Biochemist: The target is cytochrome C from Pseudomonadota, possibly a single domain of it, with this sequence: MKSALPLIVLIMTAANFARAETILLPDDPTFVKLGKVIYDSECAACHGPNLEGQPNWNVRKADGKLPAPPQDETGHTWHHSETQIFEMTKYGIQKFAGPDYKTDMPAFEKKLTDAEIIAVLSYIKSRWPSDVRARNTKMSGG

The starting design is a 66-residue minibinder: MTDDELRALARRLQEAILTDPEAQRKFKRKMAELQGVDPDGEVDNDMPAFNQAFIEMLREAVEELQ

Backbone model:
């Protein structure tokens, strides 16, 4: 026996899961400063002190891993919603790319607090050109 | 304030919001203000409001250390 109610609930639930929200604060100078501190200590060694990524970042290495990509507008981070970027940072890329995905990017769930993750991502977004920031904000539901 | 001090302060604030009743009440009041609701009523655990309330309290803590 099927009813319209179970189907309606599923559709509404799926629609809610598809909506991303804006959670980053790239215009707050204190949060951006905290984010830069965290970026320099936790991210810059791989992603570059100027968000430039590693040389040949889009060419797979011999071990099958890609080098760390840029975090500025030349990379692909801004193509993801703010919520997706947060979840990838906290829980790791493999949760989204699959368990066979080879990466040196750690999950930060046990090393950074949620506020610290939001701060570092807010710093990264603050470095994007205004048009890239606006496009990312719009795709994130803002 | 040094970079290490700012990071340590942010960590202490997050711990205080989880464990200190005075910090929890202040945080809930800020959350309620951001959502336009009564702090004694239902206050949603909304991530944008959480982030904004957190940064407001962090900024205040930074100013107190001047």
């Amino acid at each position: 026996m099927k009813s319209a109610l179970p189907l309606i609930v599923l559709i509404m639930t799926a629609a809610n899961f598809a909506r991303a929200e804006t959670i980053l604060l790239p215009d707050d100078p204190t949060f951006v400063k905290l984010g830069k501190v965290i970026y320099d200590s936790e991210c810059a060694a791989c992603h570059g002190p100027n968000l430039e990524g590693q040389p040949n970042w889009n060419v797979r290495k011999a071990d099958g891993k890609l080098p760390a990509p840029p975090q500025d507008e030349t990379g692909h981070t801004w193509h993801h919603s703010e919520t997706q970027i947060f979840e990838m940072t906290k829980y790791g890329i493999q949760k989204f790319a699959g368990p066979d995905y080879k990466t040196d990017m750690p999950a930060f769930e046990k090393k950074l607090t949620d506020a610290e993750i939001i701060a570092v991502l807010s710093y990264i977004k603050s470095r994007w050109p205004s048009d890239v920031r606006a496009r990312n904000t719009k795709m994130s539901g803002g | 304030m040094t970079d290490d001090e700012l990071r340590a302060l942010a960590r202490r604030l997050q711990e205080a919001i989880l464990t200190d009743p005075e910090a929890q009440r202040k945080f809930k009041r800020k959350m309620a203000e951001l959502q336009g609701v009564d702090p004694d009523g239902e206050v949603d655990n909304d991530m944008p409001a959480f982030n904004q309330a957190f940064i407001e309290m962090l900024r205040e803590a930074v100013e107190e250390l001047q």

How does it sit on the target?

Structural biologist: All the structures and binding effects we discuss are computed predictions, not measurements. The binder presents helices 1 and 3. Helix 1 lies against target L34, V37 and I38 and reaches the acidic E42 and E116. Helix 3 covers a largely nonpolar patch that includes target I23, L25, F31, A115 and I118.

Biochemist: What does R11N do in binder helix 1?

Structural biologist: Predicted affinity decreases. R11 forms a salt bridge with target E116, hydrogen-bonds to the backbone of target K111 and rests against target T113. Asparagine is neutral and probably too short to span that site. The variant has no reliable modelled placement, so this is an inference from the old contacts.

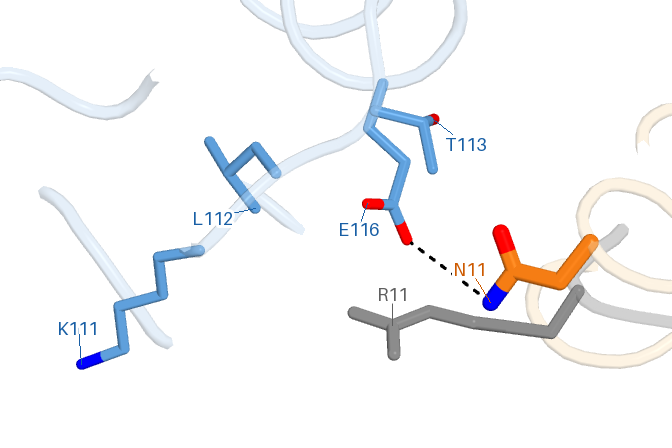
R11N near target K111, L112, T113 and E116, with the old side chain gray, the new one orange and target residues blue. Throughout, dashed lines are the polar contacts of just the one model drawn; the text goes by what most predictions agree on, which may be fewer bonds.

Biochemist: And D3V, near the start of that helix?

Structural biologist: It comes out far behind in the prediction. D3 lies against target V37, and the valine variant cannot be placed with confidence. That contact hardly explains so large a loss. Aspartate often stabilizes the beginning of a helix, so the cost may lie within the binder.

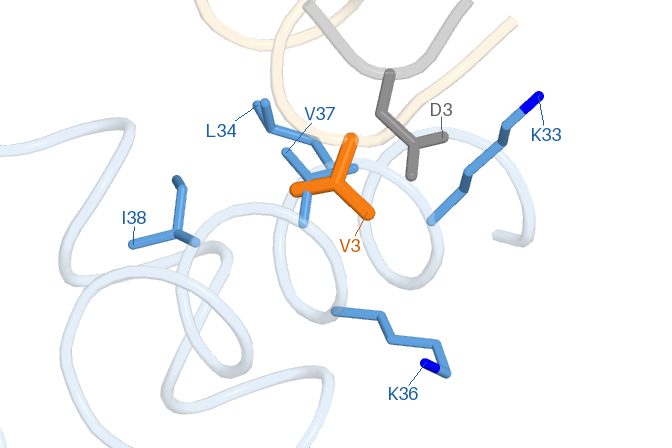
D3V overlaid on the earlier pose, beside target K33, L34, V37 and I38.

Biochemist: What about F54A in helix 3?

Structural biologist: Predicted affinity decreases sharply. F54 fits against target F31 and A115. How the variant would sit is uncertain, but trading an aromatic ring for a methyl group probably leaves a gap in the hydrophobic interface.

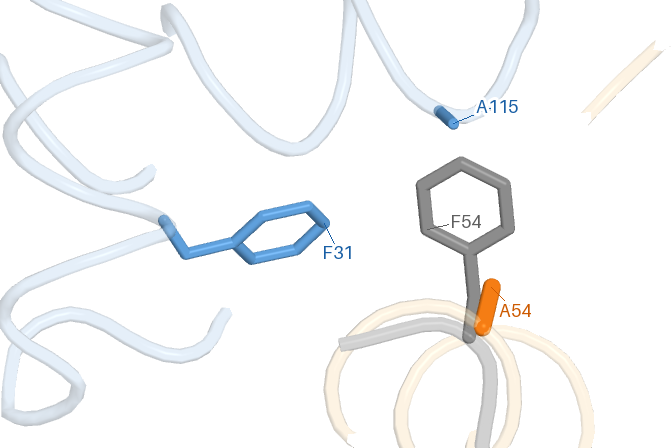
F54A superimposed on the earlier pose, with target F31 and A115.

Biochemist: How does the neighboring substitution I55H fare?

Structural biologist: It falls behind in the prediction. I55 touches target L25, D28, T30 and F31, while the histidine variant has no dependable binding geometry. A rigid, polar ring may fit poorly beside the target's leucine and phenylalanine.

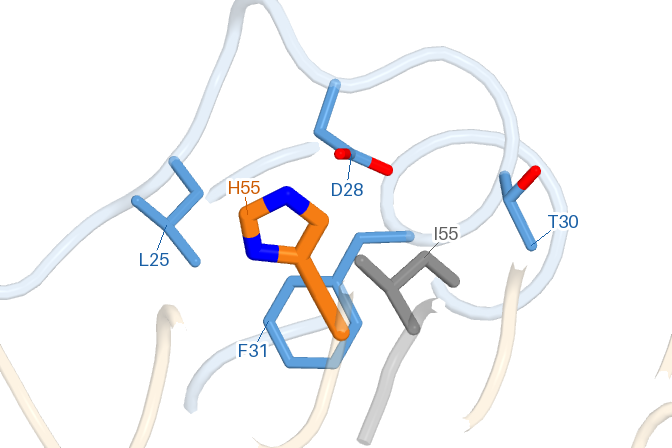
I55H among target L25, D28, T30 and F31.

Biochemist: Back in helix 1, what happens with R7Y?

Structural biologist: Predicted affinity decreases. R7 runs along target L34, V37 and I38, hydrogen-bonds to target S41 and forms salt bridges with target E42 and E116. Tyrosine's contacts are unresolved, but it lacks the positive charge and flexibility that seem to suit this mixed surface.

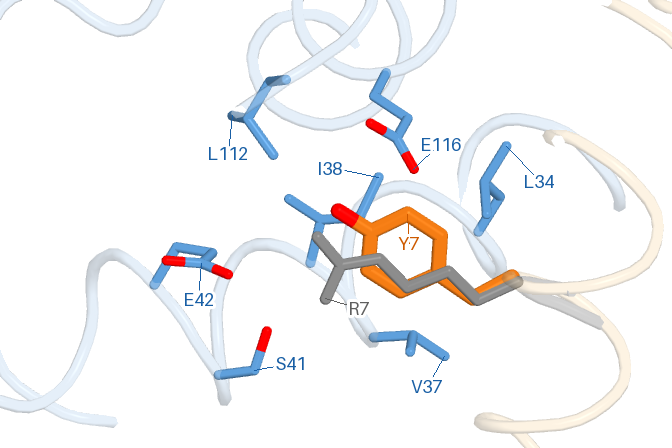
R7Y overlaid on the earlier pose, near target V37, I38, S41, E42 and E116.

Biochemist: What does I55R give?

Structural biologist: This variant comes out behind in the prediction. Of the target residues around I55, D28 could in principle pair with arginine, but no trustworthy arrangement emerges. As with histidine, a large polar group may be hard to accommodate here.

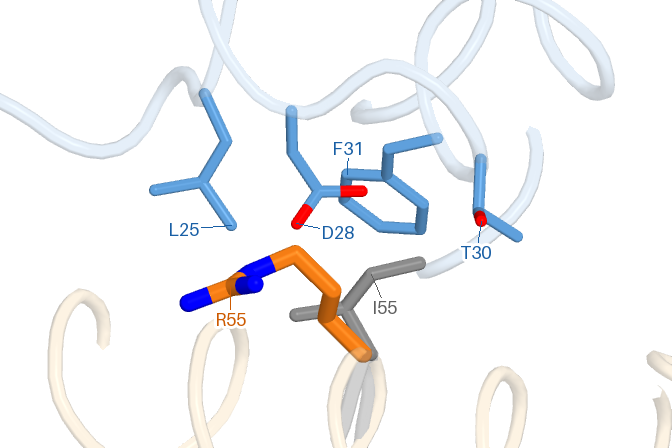
I55R superimposed on the earlier pose, with target L25, D28, T30 and F31.

Biochemist: And M47I, at the beginning of helix 3?

Structural biologist: There is a decrease in predicted affinity. M47 reaches target I23 and F86. The shorter, branched isoleucine may not reach as well, although the variant's placement is too uncertain to tell.

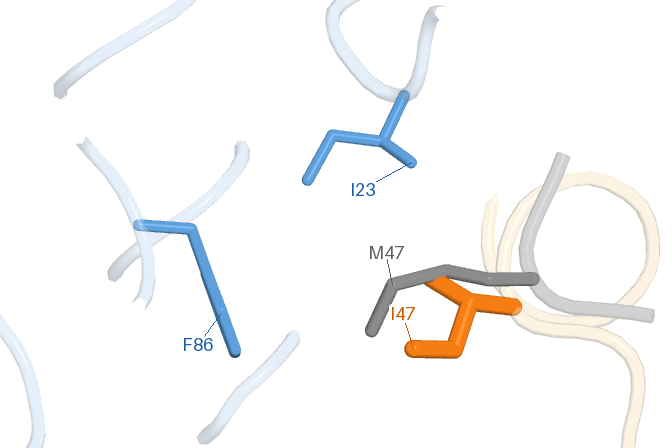
M47I beside target I23 and F86.

Biochemist: How about L6I in helix 1?

Structural biologist: It comes out behind in the prediction, so the starting sequence remains the working design. L6 leans on target K33 and L34, and the variant has no well-defined position on the target. Isoleucine branches closer to the backbone, which may suit both the helix and this surface less well.

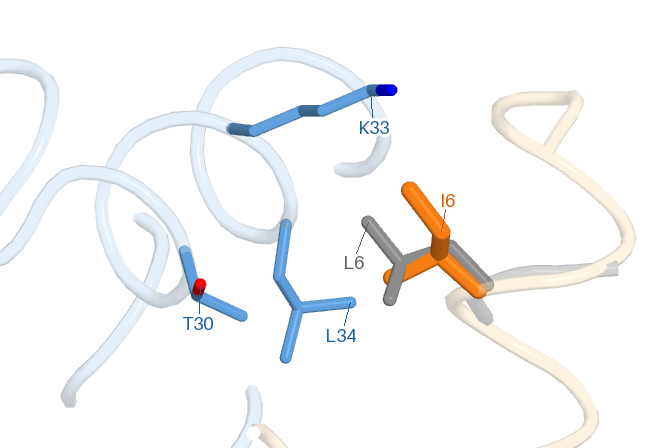
L6I overlaid on the earlier pose, near target T30, K33 and L34.

Biochemist: What does P48R do in helix 3?

Structural biologist: Predicted affinity increases, and this becomes the working design. P48 rests against target I23, whereas R48 hydrogen-bonds to both the side chain and backbone of target T22. Proline cannot donate such bonds, and they appear to outweigh any repulsion from nearby target R19.

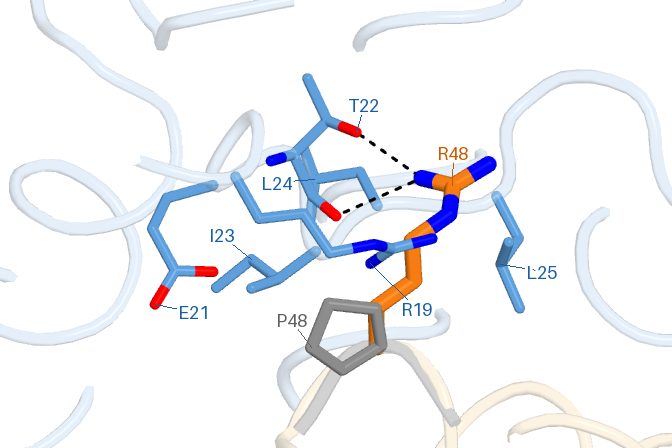
P48R with target R19, E21, T22 and I23.

Biochemist: With R48 in place, how does L6I fare?

Structural biologist: It comes out behind in the prediction, and leucine stays. This time the contacts can be compared: L6 meets target K33 and L34, while I6 keeps only K33. That suggests leucine's shape matters for reaching the nonpolar L34 side chain.

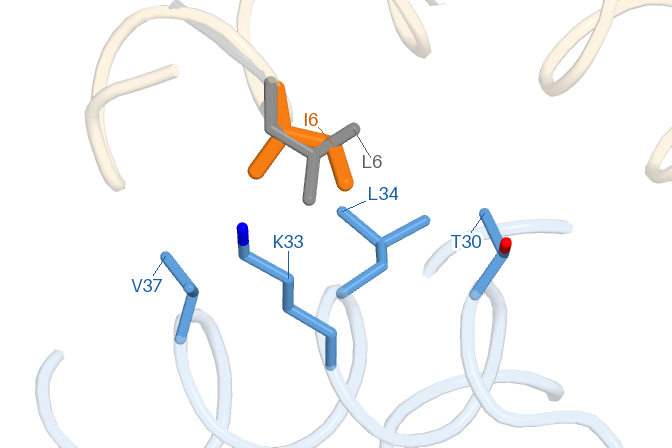
L6I with the old binder overlaid on the new pose, beside target T30, K33, L34 and V37.

Biochemist: What about N51A in helix 3?

Structural biologist: Predicted affinity increases greatly, and the substitution joins the working design. N51 hydrogen-bonds to the backbone of target I23 and touches target I118. A51 gives up that bond, keeps I118 and adds target L25. Binder F50 also gains contact with target A115 and I118. A small nonpolar residue probably lets the helix settle more snugly into this patch, which would be worth more than the lost hydrogen bond.

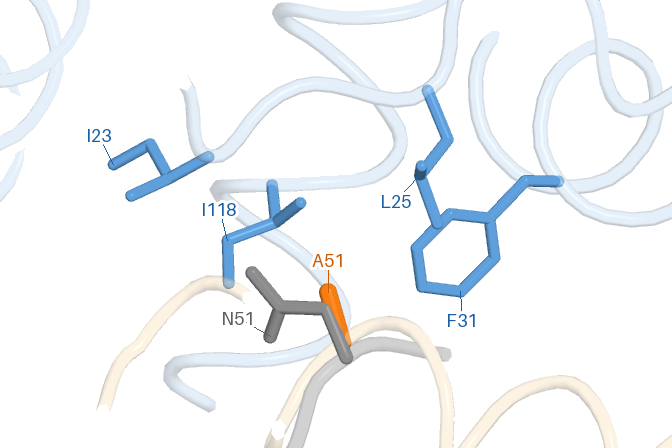
N51A among target I23, L25, F31 and I118.

Biochemist: And I55A, one turn farther along?

Structural biologist: It comes out ahead in the prediction and is carried forward. In this background I55 touches target D28, T30 and F31, while A55 touches only F31, so added contact is not the explanation. Given the histidine and arginine results, the position may have little room for bulk. Those variants still carry N51, however, so the comparison is imperfect.

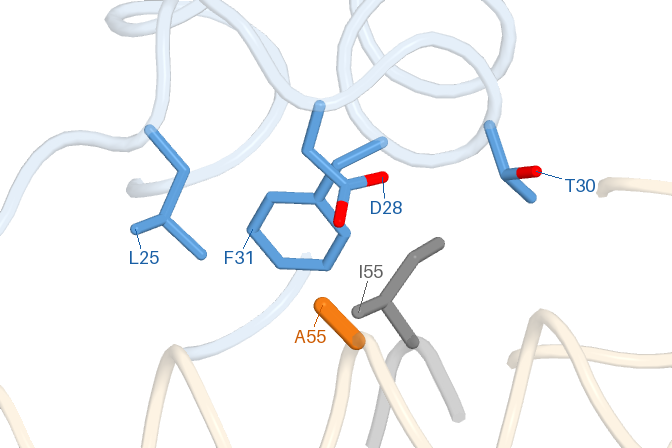
I55A near target L25, D28, T30 and F31.

Biochemist: What happens with E33A in binder helix 2?

Structural biologist: Predicted affinity is essentially unchanged, and the working design keeps E33. Neither glutamate nor alanine makes a lasting contact with the target, which fits a position away from the interface.

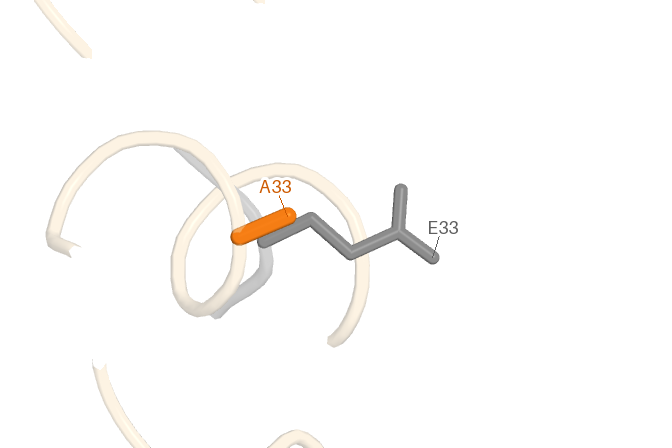
E33A on the binder, with no target residue close enough to draw.

Biochemist: How does L18D/D44P fare, with one substitution in helix 1 and one in a loop?

Structural biologist: The pair comes out ahead in the prediction, and both enter the working design. Neither position steadily engages the target before or after, so contacts do not explain the gain. Proline might stiffen the loop before helix 3, or aspartate might suit an exposed site, but neither substitution can be credited alone.

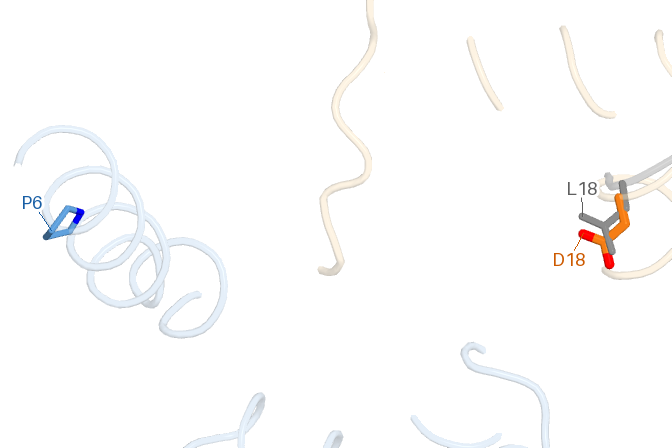
Binder substitution L18D, with target P6.

Biochemist: What does M47I do in this background?

Structural biologist: It comes out about level in the prediction, so methionine stays. M47 now meets target I23, F86 and I118. I47 keeps I23 and I118 but misses F86, and binder A51 loses touch with target L25. The same substitution is unfavorable in the starting design, so the revised interface may tolerate a shorter side chain better.

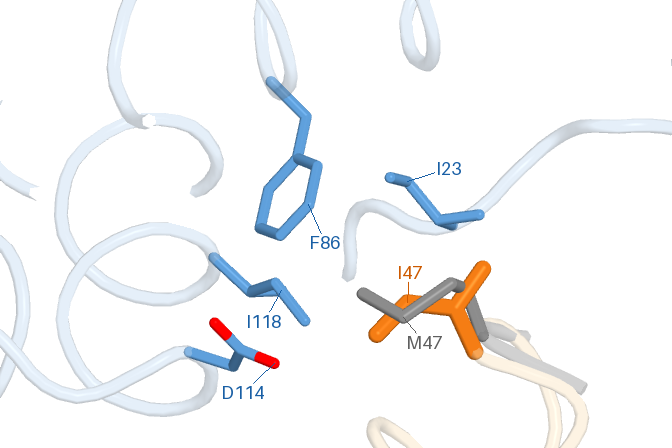
M47I with target I23, F86, D114 and I118.

Biochemist: And L6S/Q52D, across helices 1 and 3?

Structural biologist: Predicted affinity decreases, and neither is kept. Where L6 sits against target K33 and L34, S6 merely grazes L34. Binder position 52 only brushes target L25 with either side chain, and binder R48 loses its packing against target T22. Losing leucine's nonpolar surface is a plausible cause, consistent with L6I, but Q52D may contribute.

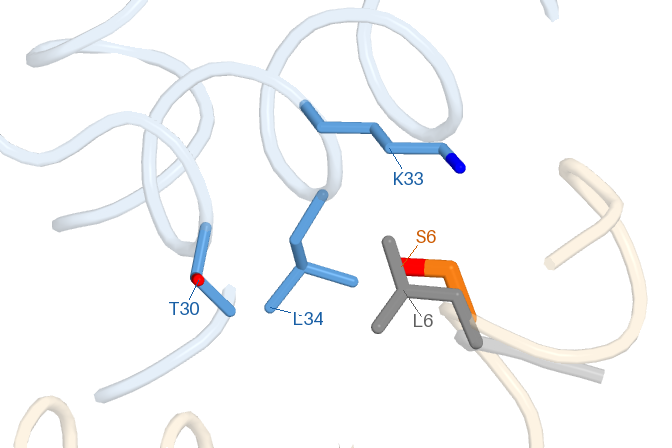
L6S beside target T30, K33 and L34.

Biochemist: What about D46S, in the loop before helix 3?

Structural biologist: Predicted affinity holds about steady, and D46 remains. Its negative charge lies close to that of target E21, whereas the neutral S46 just skims that residue. Any repulsion there seems to cost little, perhaps because water screens it.

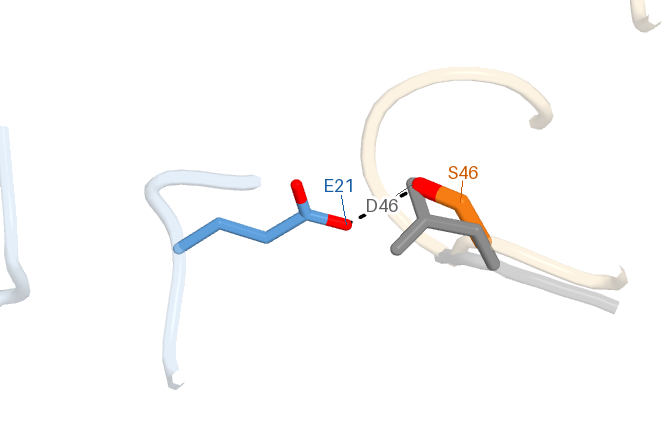
D46S next to target E21.

Biochemist: Which design is best overall?

Structural biologist: The one carrying L18D/D44P/P48R/N51A/I55A, which comes out far ahead of the start in the prediction and has a confidently modelled interface. Its sequence is: MTDDELRALARRLQEAIDTDPEAQRKFKRKMAELQGVDPDGEVPNDMRAFAQAFAEMLREAVEELQ

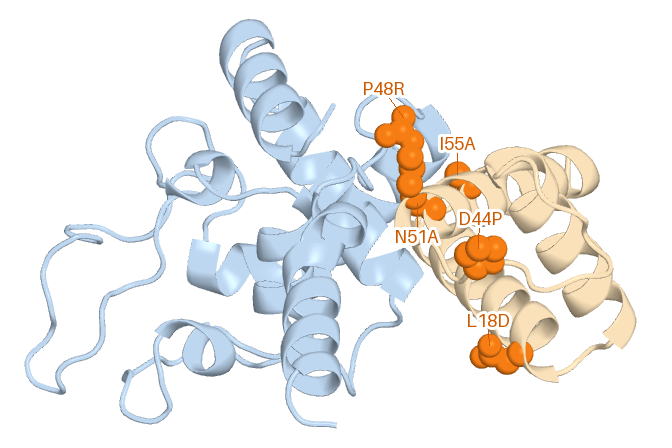
The final complex, with the target pale blue, the binder pale orange and the side chains that differ from the start as orange spheres.

Biochemist: So what does this target want from a binder?

Structural biologist: On helix 1, the predictions favor long, positive side chains, R7 facing target E42 and E116 and R11 also pairing with E116. Leucine at binder position 6 reaches target L34, and aspartate is strongly preferred to valine at position 3, for reasons that remain unclear.

On helix 3, they favor large hydrophobic residues interspersed with small ones. Binder F54 meets target F31 and A115, with F50 alongside on target A115 and I118, while alanine suits binder positions 55 and especially 51. Binder R48 supplies hydrogen bonds to target T22, and methionine is the safer choice at position 47. Away from the steady contacts, binder D18 and P44 are supported only as a pair.

The predictions argue against replacing the helix 1 arginines with neutral residues, removing the F54 ring, putting isoleucine at position 6, keeping asparagine at 51, or placing a bulky polar side chain at 55.